Student: The target is a Peptidase M1 alanyl aminopeptidase C-terminal domain-containing protein from Pseudomonadota, and the stretch shown may be only one domain of it.
Target sequence: MGTPNRIHAVSGGLAANPVNTWSFGVDHFIELAAYLDEKNPILGSRLLQVLSRWYTLAEPQRSQVQQALKALQPKVKSKNVAETLNSLLSI
The binder is a nanobody of 121 residues, numbered straight along the chain rather than by an antibody scheme.
Starting binder sequence: QVQLQESGGGLVQAGGSLRLSCAASGRTFNIITMGWFRQAPGKEREFVAAIGLRLGFINYADSVKGRFTISRDNAKNTVYLQMNSLKPEDTAVYYCAAADPSSLLLEFDYWGQGTQVTVSS

The predicted pose of the binder on its target:
């Protein structure tokens, strides 16, 4: 899974919302992870692994991802999502 | 199936305010994000604002930042768009939209019928 290209591809797929697509795409992605934490934690954990190399992104994208991951952290209930999220943030 | 019902549109003088509402009904538990789009005559539909229903992340188009505020009432499955300091350029049909978890990418699959906002100078 090519993290920088896949992260950009995810955010760039917001065709109905062409303005500020990176920040909006990251926020939606993390909102989806919060939904899956509740509904399918294994899939939620796998979803977050797409961001496994987020720390290699250039600014401002790197800080935006970090902020979104930190906002998710106190809301997570499942062990699966929590373990993956803690691993992402411990880099 | 999700149905979206907008209300609150109308005619207002420049500098004035309007509050739009969008009530969602049907299978609303799966909605992840709700938002507002607008389309002026002869122009493409453009994004206005969106709010996530679990974490509350909010996004605005640059043209409305500082003037418009999106908010939610999850108990009523309703989102609001408070539009202040309205300009003639804000004249458009405003559409409510909702996204479910069917894609990794934000795709708005459900749309309301639209409500007309007209800002006179």
């Amino acid at each position: 899974m090519g993290t920088p290209n896949r992260i950009h591809a995810v955010s760039g797929g917001l065709a109905a919302n062409p303005v500020n697509t990176w920040s909006f795409g990251v926020d939606h992605f993390i909102e989806l992870a919060a939904y899956l934490d509740e509904k399918n934690p294994i899939l939620g954990s796998r979803l977050l692994q797409v961001l496994s190399r987020w720390y290699t992104l250039a600014e401002p994208q790197r800080s935006q991802v970090q902020q979104a991951l930190k906002a998710l952290q106190p809301k997570v209930k499942s062990k699966n999502v929590a373990e993956t999220l803690n691993s992402l943030l411990s880099i | 199936q999700v149905q979206l019902q907008e209300s609150g549109g109308g005619l207002v003088q420049a500098g004035g305010s309007l509050r739009l509402s969008c009530a969602a009904s049907g299978r609303t538990f799966n909605i992840i994000t709700m938002g507002w789009f607008r389309q002026a005559p002869g122009k493409e539909r453009e994004f206005v604002a969106a709010i996530g229903l679990r974490l509350g992340f909010i996004n605005y188009a640059d043209s409305v930042k500082g003037r418009f505020t999106i908010s939610r009432d999850n108990a009523k499955n309703t989102v609001y768009l408070q539009m202040n300091s309205l300009k003639p350029e804000d004249t458009a049909v405003y559409y409510c939209a909702a996204a479910d978890p069917s894609s990794l990418l934000l795709e708005f699959d459900y749309w309301g019928q639209g409500t007309q906002v007209t800002v006179s100078s």
What does the site look like?

Tutor: It is mostly helical. Target residues Ser23, Phe24, Asp27, His28, Glu31, Ala34, Tyr35 and Glu38 form much of it, with Leu72 and Lys75 from a later helix alongside. So it mixes greasy patches with acidic groups and a few lysines. The binder's CDR2 lies at the centre: Arg54, Leu55 and Phe57 all meet target Glu31 and its neighbours, while Asn59 reaches Asp27 and Phe24. CDR1 covers the Tyr35 and Lys39 end, and CDR3 adds mainly hydrophobic contacts. Bear in mind that nobody has made or assayed any of these binders; the structures are models and every effect on binding is a prediction.

Student: Start with F57Y, in CDR2. The baseline's Phe57 sits against target Asp27, Ile30, Glu31, Ala68 and Ala71, and its backbone hydrogen-bonds to Glu31. What is the expected binding outcome relative to the baseline?

Tutor: Binding is likely impaired, so the baseline stays as it is. In the model, Tyr57 keeps Asp27, Ile30, Glu31 and the backbone hydrogen bond, but loses both alanines, and the whole pose shifts. A likely reason is that tyrosine's added hydroxyl suits a greasy alanine surface less well than plain phenylalanine does.

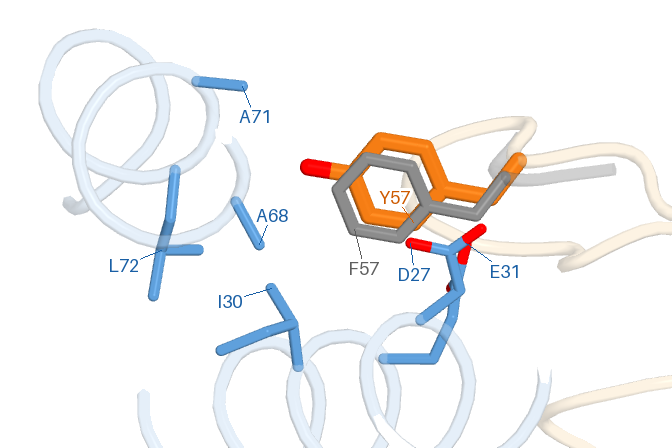
Close-up of F57Y, with the old side chain in gray, the new one in orange and target residues Asp27, Ile30, Glu31, Ala68, Ala71 and Leu72 in blue. Throughout, dashed lines are the polar contacts of just the one model drawn; the text follows the consensus of the predictions, so the two can differ.

Student: Next door is R54F. Arg54 forms a salt bridge with target Glu38, lies against Ala34 and Tyr35, and hydrogen-bonds to Glu31 through its backbone. Does this replacement bring about stronger binding than the baseline's?

Tutor: No, predicted binding weakens, and by a large margin. The baseline is unchanged. The mutant can't be placed on the target with any confidence, so there are no new contacts to interpret. The loss of positive charge opposite Glu38 is the probable cause, since phenylalanine can't form a salt bridge.

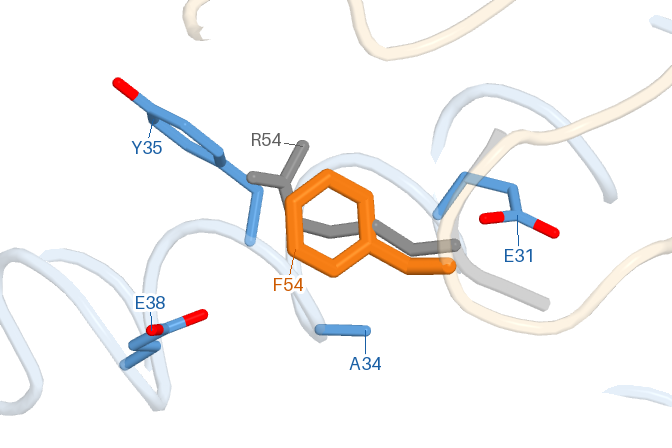
Close-up of R54F, with target residues Glu31, Ala34, Tyr35 and Glu38.

Student: Now a CDR3 position, S103K. Ser103 only grazes target His28 and Leu32. In which direction does this replacement shift affinity?

Tutor: Neither; predicted affinity is likely unchanged, and Ser103 stays in the baseline. Lys103 finds no lasting contact with the target. The pose moves and some neighbouring contacts are exchanged: binder Pro101 picks up target Leu32, for example, while binder Phe47 leaves Phe24. A side chain that contributes little before and after the change plausibly matters little.

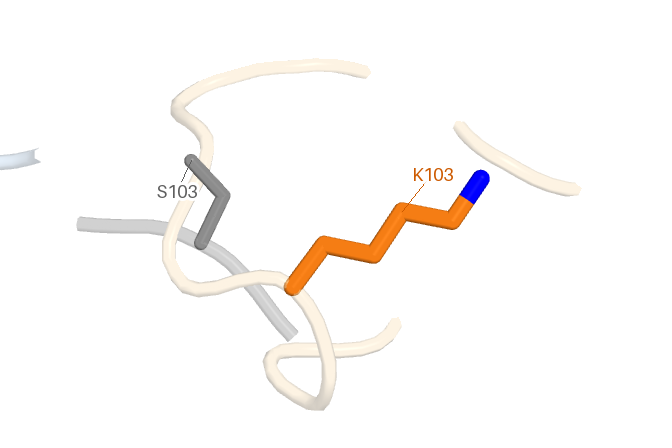
Close-up of S103K, the old binder laid onto the new pose, with no target residue close enough to be drawn.

Student: What about N59D, back in CDR2? Asn59 rests against target Phe24 and hydrogen-bonds to Asp27. What is the expected outcome?

Tutor: Likely impaired relative to the baseline, which keeps Asn59. The new Asp59 sits beside target Asp27, and contact with Phe24 is gone. Two acidic groups side by side tend to repel, which is the likely problem. The pose also shifts, and binder Leu106 loses its own contact with Phe24.

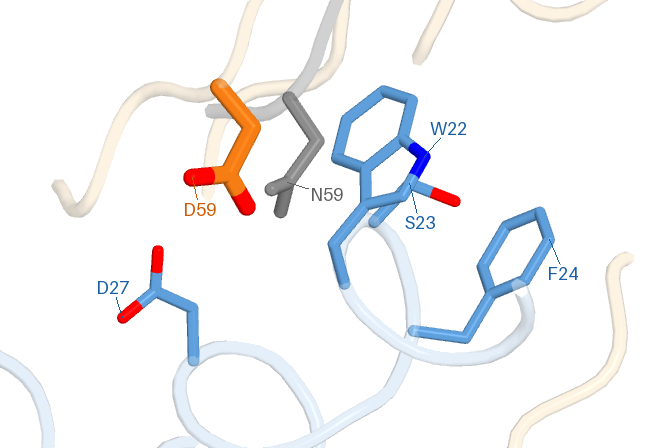
Close-up of N59D, with target residues Trp22, Ser23, Phe24 and Asp27.

Student: F108T is in CDR3, where Phe108 lies against target Phe24. Is binding stronger with threonine there?

Tutor: No, the prediction is weaker binding, and the baseline holds. Thr108 still meets Phe24, but it is smaller and has no aromatic ring, so it probably fills the space less well. The pose shifts too: binder Asn59 lets go of Phe24, while binder Phe37 and Ala99 move onto it.

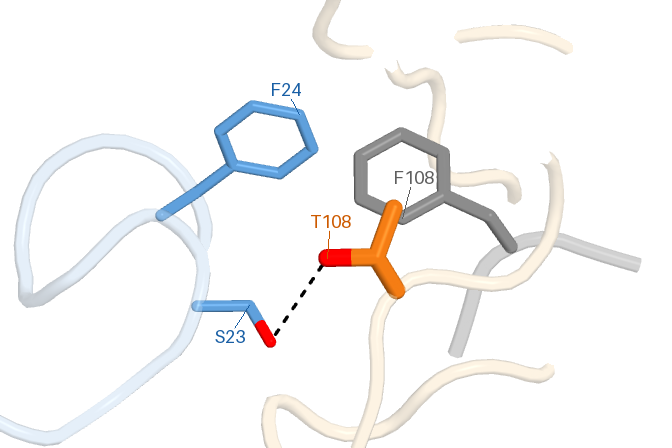
Close-up of F108T, with target residues Ser23 and Phe24.

Student: Then L106H, also in CDR3. Leu106 nestles among target Leu14, Phe24 and His28. Which way does affinity move?

Tutor: Downward; affinity is predicted to drop, so Leu106 remains. His106 swaps all three of those contacts for Thr21 and Gly25, and its side chain hydrogen-bonds to the backbone of both. Those new bonds apparently don't repay the loss. The likely reason is that a polar ring replaces a greasy side chain in a largely hydrophobic pocket.

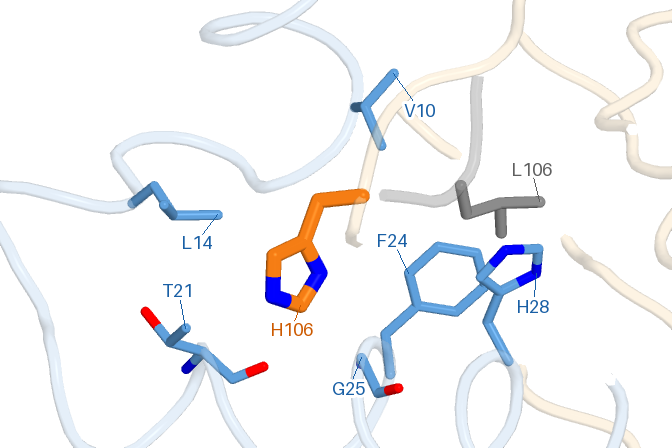
Close-up of L106H, with target residues Val10, Leu14, Thr21, Phe24, Gly25 and His28.

Student: Consider P101M. Pro101, in CDR3, touches target Tyr35. What should I expect for binding?

Tutor: Something comparable to the baseline, by prediction, so the proline is kept. Met101 still touches Tyr35. Around it, the backbone of binder Ser103 gains a hydrogen bond to His28, while binder Arg54 loses Ala34 and Leu104 loses Leu47. One nonpolar side chain seems to do the job of another here.

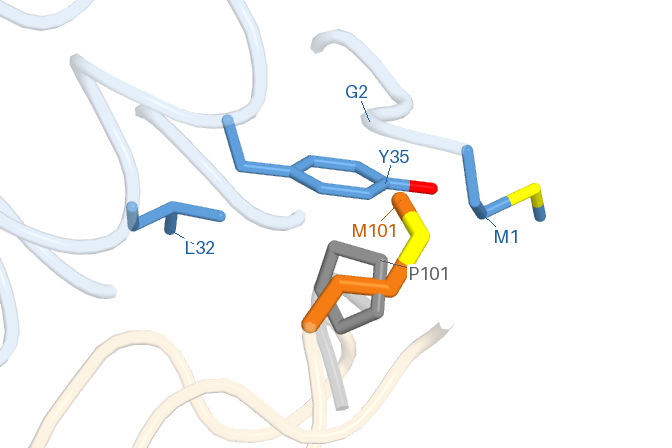
Close-up of P101M, with target residues Met1, Gly2, Leu32 and Tyr35.

Student: Here is another replacement for Asn59, the residue that contacts Phe24 and hydrogen-bonds to Asp27: N59S. Serine is polar but uncharged. Does it strengthen binding?

Tutor: No, binding is again predicted to weaken, and Asn59 stays. Yet Ser59 retains both the Phe24 contact and the hydrogen bond to Asp27, so its own contacts don't explain the result. Some contacts elsewhere disappear, including binder Phe29 with Lys39. Serine's smaller size may make for a looser fit, but that is a tentative reading.

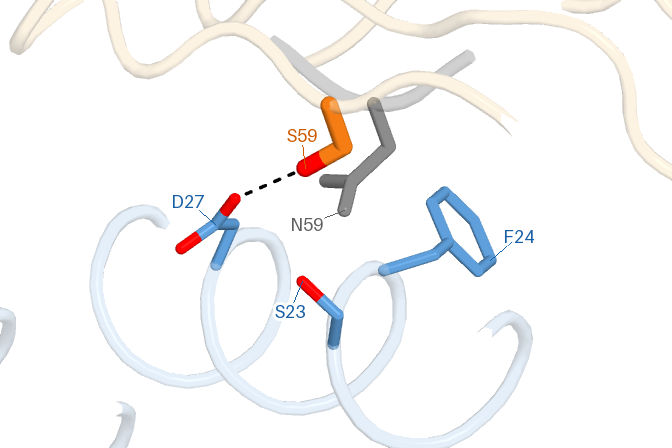
Close-up of N59S, with target residues Ser23, Phe24 and Asp27.

Student: Over in CDR1, F29D. Phe29 lies against target Lys39. In which direction does aspartate shift affinity?

Tutor: Upward; affinity is predicted to rise. This replacement is carried forward, so the baseline now has Asp29. The side chain forms a salt bridge with Lys39, and no other contact changes. The likely reason is simple: a negative charge suits a lysine better than an uncharged ring does.

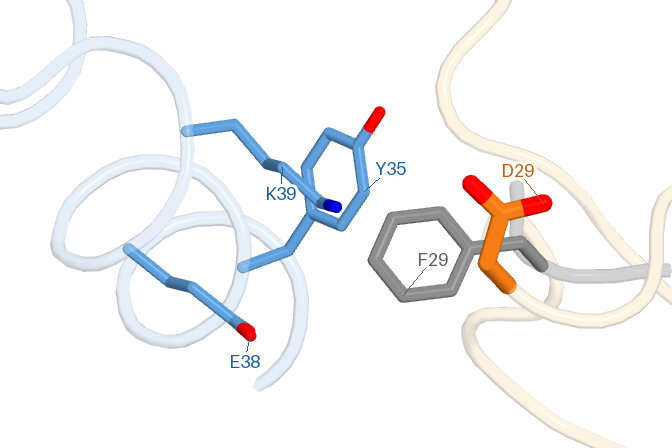
Close-up of F29D, with target residues Tyr35, Glu38 and Lys39.

Student: With Asp29 in place, try N59L. Asn59 still has its Phe24 contact and its hydrogen bond to Asp27. What is the expected outcome?

Tutor: Likely impaired relative to the new baseline, which keeps Asn59. Leu59 holds on to Phe24 and adds target Asn20, but the hydrogen bond to Asp27 is gone. Leucine has no polar group to offer that acid, which probably costs more than the extra contact returns. The backbone hydrogen bond from binder Phe57 to Glu31 is lost as well.

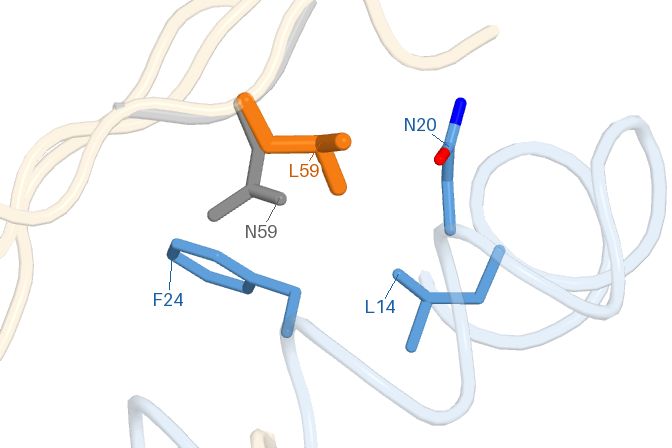
Close-up of N59L, the old binder laid onto the new pose, with target residues Leu14, Asn20 and Phe24.

Student: F108W puts a larger aromatic in CDR3. In the current baseline, Phe108 no longer has a lasting contact with the target. Does tryptophan bring stronger binding?

Tutor: No; binding is predicted to weaken greatly, and Phe108 stays. Trp108 only brushes Phe24. Elsewhere, binder Thr33 gains a hydrogen bond to His28 while binder Ile32 loses Glu31. These contacts don't account for so large a drop. Since the smaller threonine also does worse here, the position may be sensitive to size in both directions.

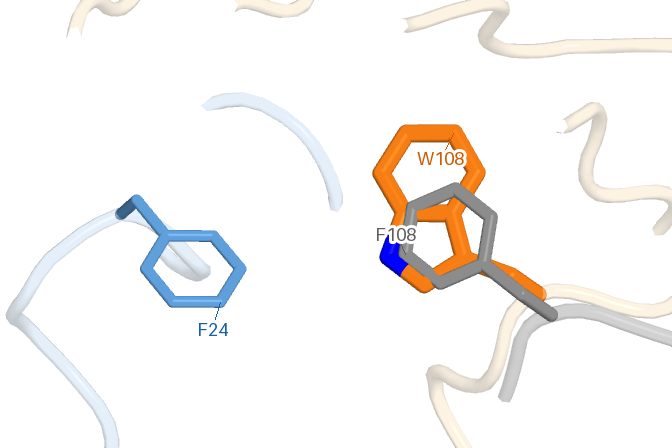
Close-up of F108W, with target residue Phe24.

Student: R54K keeps the positive charge. Arg54 has its salt bridge with target Glu38, contacts with Ala34 and Tyr35, and a backbone hydrogen bond to Glu31. Which way does affinity go?

Tutor: Downward, by prediction, though less severely than with phenylalanine. The arginine is kept. Lys54 preserves the salt bridge, the Tyr35 contact and the backbone hydrogen bond, but misses Ala34, and binder Ile32 comes away from Glu31. So charge alone doesn't seem to be enough; arginine's larger side chain probably covers this surface better.

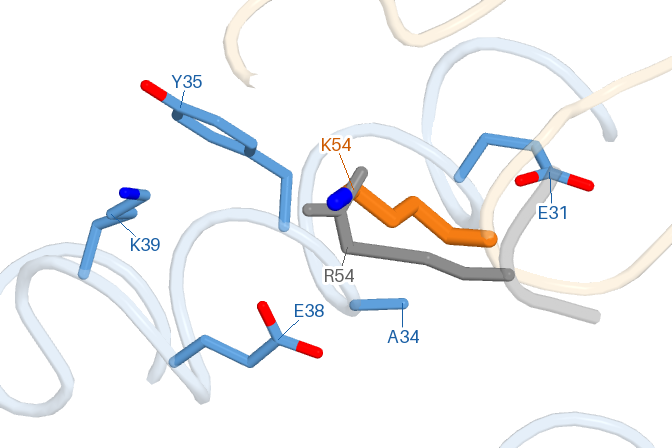
Close-up of R54K, with target residues Glu31, Ala34, Tyr35, Glu38 and Lys39.

Student: Back to Pro101, which touches target Tyr35. The replacement is P101V. What binding outcome is expected?

Tutor: Likely comparable to the baseline, which stays put. Val101 keeps Tyr35 and adds Leu32. Binder Thr33 and the backbone of Ser103 both gain hydrogen bonds to His28, but the salt bridge between binder Asp29 and Lys39 is missing from this model. Gains and losses may roughly cancel, and the nonpolar contact with Tyr35 survives as it does with methionine.

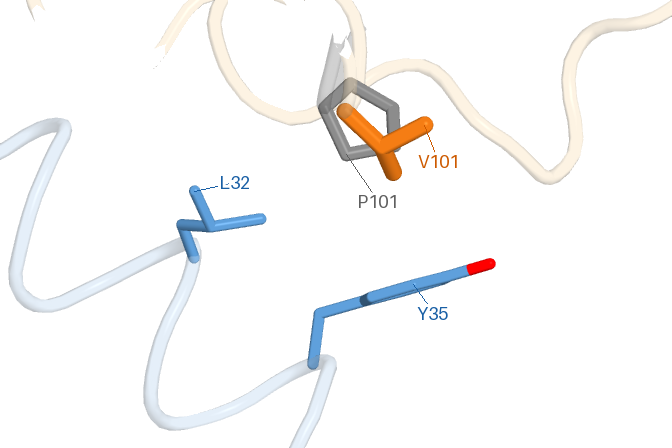
Close-up of P101V, with target residues Leu32 and Tyr35.

Student: Now G56E, in the middle of CDR2. Gly56 meets the target only through a backbone hydrogen bond to Glu31. Does placing glutamate there give stronger binding than the baseline's?

Tutor: Yes, stronger binding is predicted, and the replacement is carried forward. The baseline now has both Asp29 and Glu56. The contacts don't explain why. The backbone hydrogen bond to Glu31 is simply retained, the new side chain has no target contact of its own, and the pose shifts a little, with binder Ile32 leaving target Leu32. It is best treated as a favorable prediction without a clear mechanism.

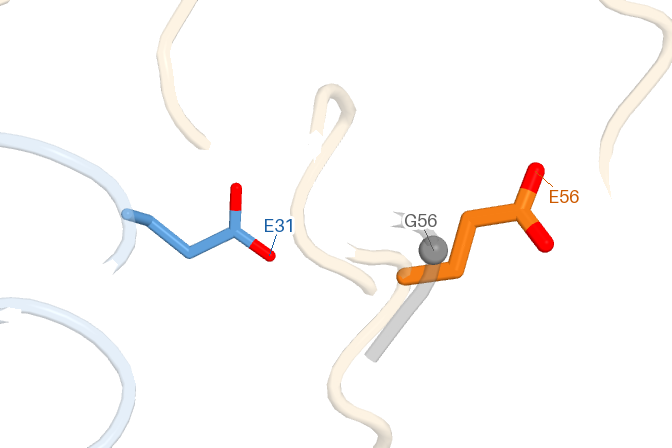
Close-up of G56E, with target residue Glu31.

Student: On that baseline, consider P101F. Pro101 is still against target Tyr35. In which direction does an aromatic side chain shift affinity?

Tutor: Neither direction; affinity is likely unchanged, and the proline remains. Phe101 keeps the Tyr35 contact, binder Ile32 regains Leu32, and binder Thr33 hydrogen-bonds to His28. Those additions don't register as a predicted gain. As with methionine and valine, a nonpolar side chain against Tyr35 appears to be sufficient.

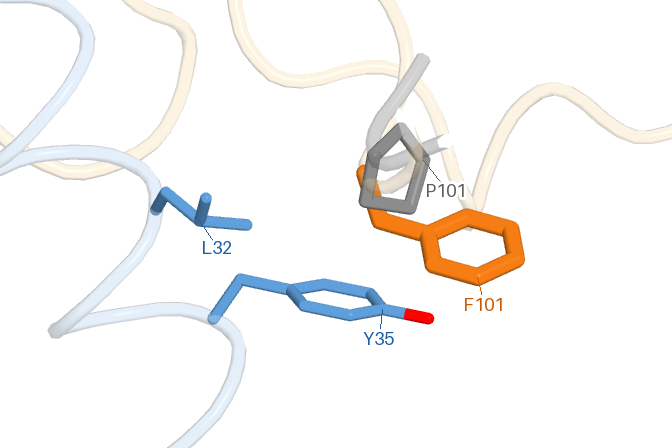
Close-up of P101F, with target residues Leu32 and Tyr35.

Student: T33N is in CDR1. Thr33 makes only marginal contact with target His28. What is the expected outcome?

Tutor: Likely impaired, and by a large margin, so Thr33 stays. This one is a useful caution, because Asn33 actually gains a hydrogen bond to His28. Meanwhile the pose shifts and the backbone of binder Phe57 loses its hydrogen bond to Glu31. That single loss hardly explains the size of the drop, so the cause remains open.

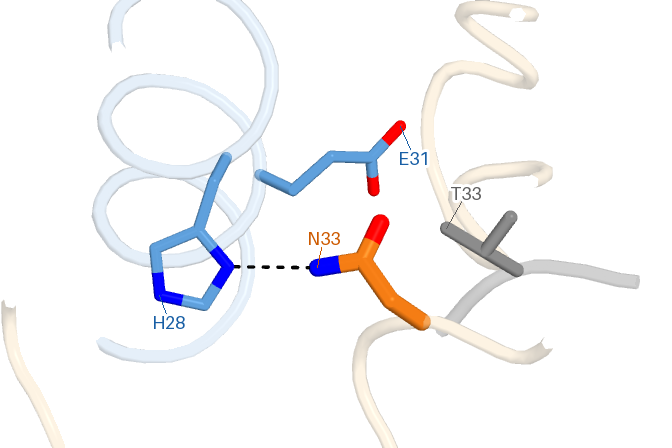
Close-up of T33N, with target residues His28 and Glu31.

Student: L55N goes to the heart of CDR2. Leu55 lies among target Ile30, Glu31, Ala34, Leu72 and Lys75, and its backbone hydrogen-bonds to Glu31. Does binding get stronger?

Tutor: No, it is predicted to weaken greatly, and the leucine is kept. Asn55 still touches Leu72, and its backbone hydrogen-bonds to both Glu31 and Lys75, but the contacts with Ile30 and Ala34 are gone. The pose shifts, and the salt bridge between binder Asp29 and Lys39 breaks. A polar side chain in a largely greasy pocket is the likely culprit.

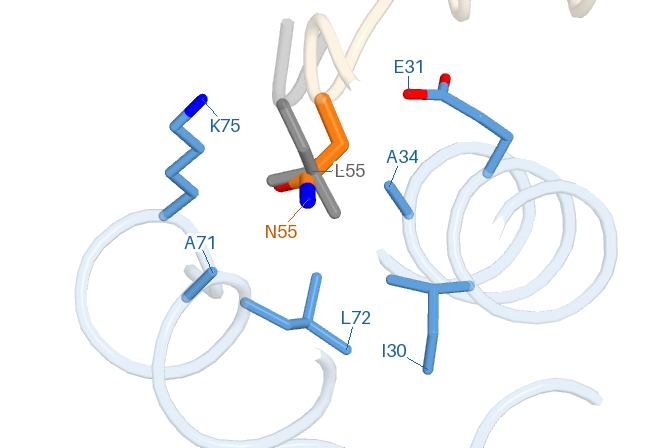
Close-up of L55N, with target residues Ile30, Glu31, Ala34, Ala71, Leu72 and Lys75.

Student: And L55R at the same place, where leucine has those same five neighbours and the backbone hydrogen bond? Which way does affinity shift?

Tutor: Downward again, with a large predicted drop. Leu55 remains in the baseline. The model doesn't settle on a trustworthy placement, so there are no contacts to read. Arginine brings a charge into a hydrophobic pocket that also has target Lys75 at its side, and that is a plausible reason for the trouble.

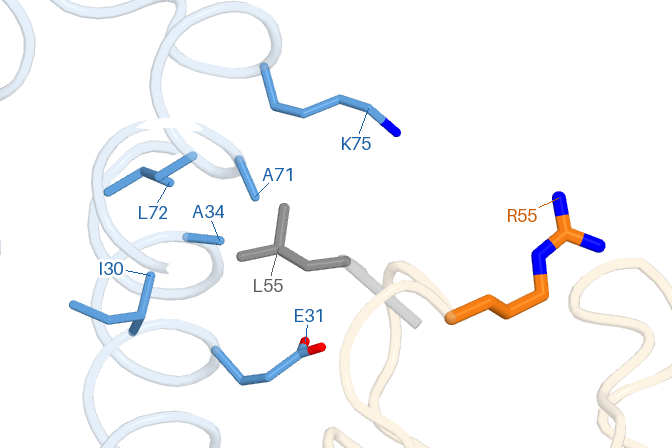
Close-up of L55R, the mutant laid onto the earlier design's pose, with target residues Ile30, Glu31, Ala34, Ala71, Leu72 and Lys75.

Student: What about L105F in CDR3? Leu105 sits against target Gly13. What should I expect for binding?

Tutor: Binding likely comparable to the baseline, so the leucine stays. Phe105 turns to target His8 instead of Gly13. One hydrophobic side chain replaces another at this spot, and the change of partner seems to make little difference.

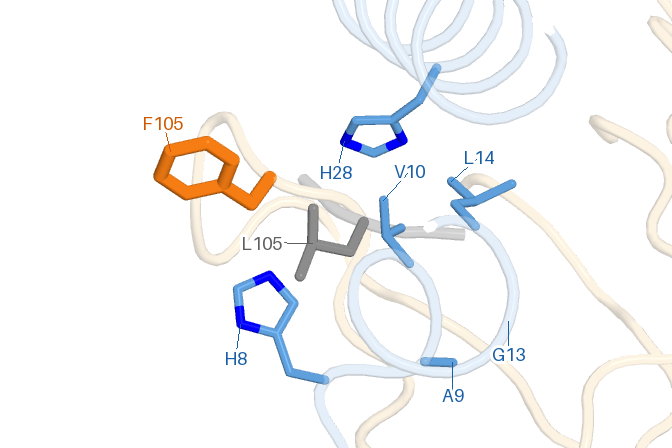
Close-up of L105F, with target residues His8, Ala9, Val10, Gly13, Leu14 and His28.

Student: So which design comes out on top?

Tutor: The baseline as it now stands, which is the starting nanobody with F29D and G56E. It is predicted to bind far better than the start, and its modelled interface is held with moderate confidence.
Final binder sequence: QVQLQESGGGLVQAGGSLRLSCAASGRTDNIITMGWFRQAPGKEREFVAAIGLRLEFINYADSVKGRFTISRDNAKNTVYLQMNSLKPEDTAVYYCAAADPSSLLLEFDYWGQGTQVTVSS

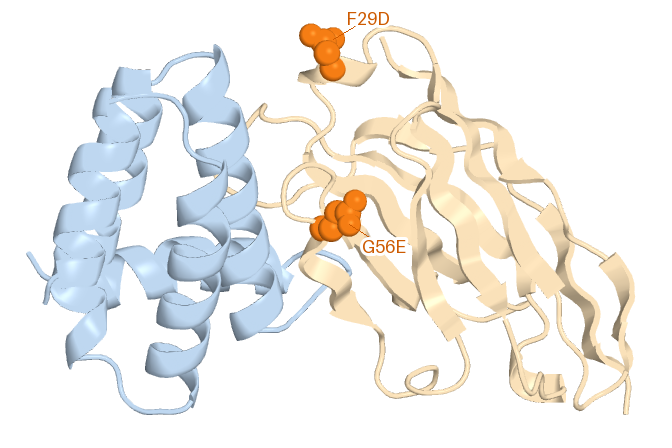
The whole final complex, with the target in pale blue, the binder in pale orange and the side chains that differ from the start shown as orange spheres.

Student: What does this target want from a binder, then?

Tutor: The predictions favor a CDR2 that combines grease with well-placed polar groups. Position 55 calls for a hydrophobic side chain such as leucine among target Ile30, Ala34 and Leu72; both asparagine and arginine are strongly disfavored. Position 57 prefers phenylalanine to tyrosine beside Ala68 and Ala71. Position 54 wants arginine facing Glu38: lysine keeps the charge but still falls short, and phenylalanine does far worse. Position 59 favors asparagine near Asp27 and Phe24. An acid, a leucine and even a serine all lose ground there, although the serine result isn't explained by its contacts.

In CDR1, an acid at position 29 suits target Lys39, and threonine at position 33 is worth keeping even though the reason is unclear. In CDR3, position 106 favors leucine over histidine, and position 108 favors phenylalanine over both threonine and tryptophan. Positions 101, 103 and 105 look tolerant: the replacements tried there leave predicted binding about the same, so they offer freedom more than gain. Glutamate at position 56 is favored too, but without a contact to explain it, it shouldn't be turned into a general rule.

What to avoid follows from this: polar or charged side chains in the pocket around Leu72, an acid beside Asp27, and loss of the arginine opposite Glu38. Avoid, too, judging a replacement by one new hydrogen bond. L106H and T33N each gain hydrogen bonds, and both are predicted to bind worse.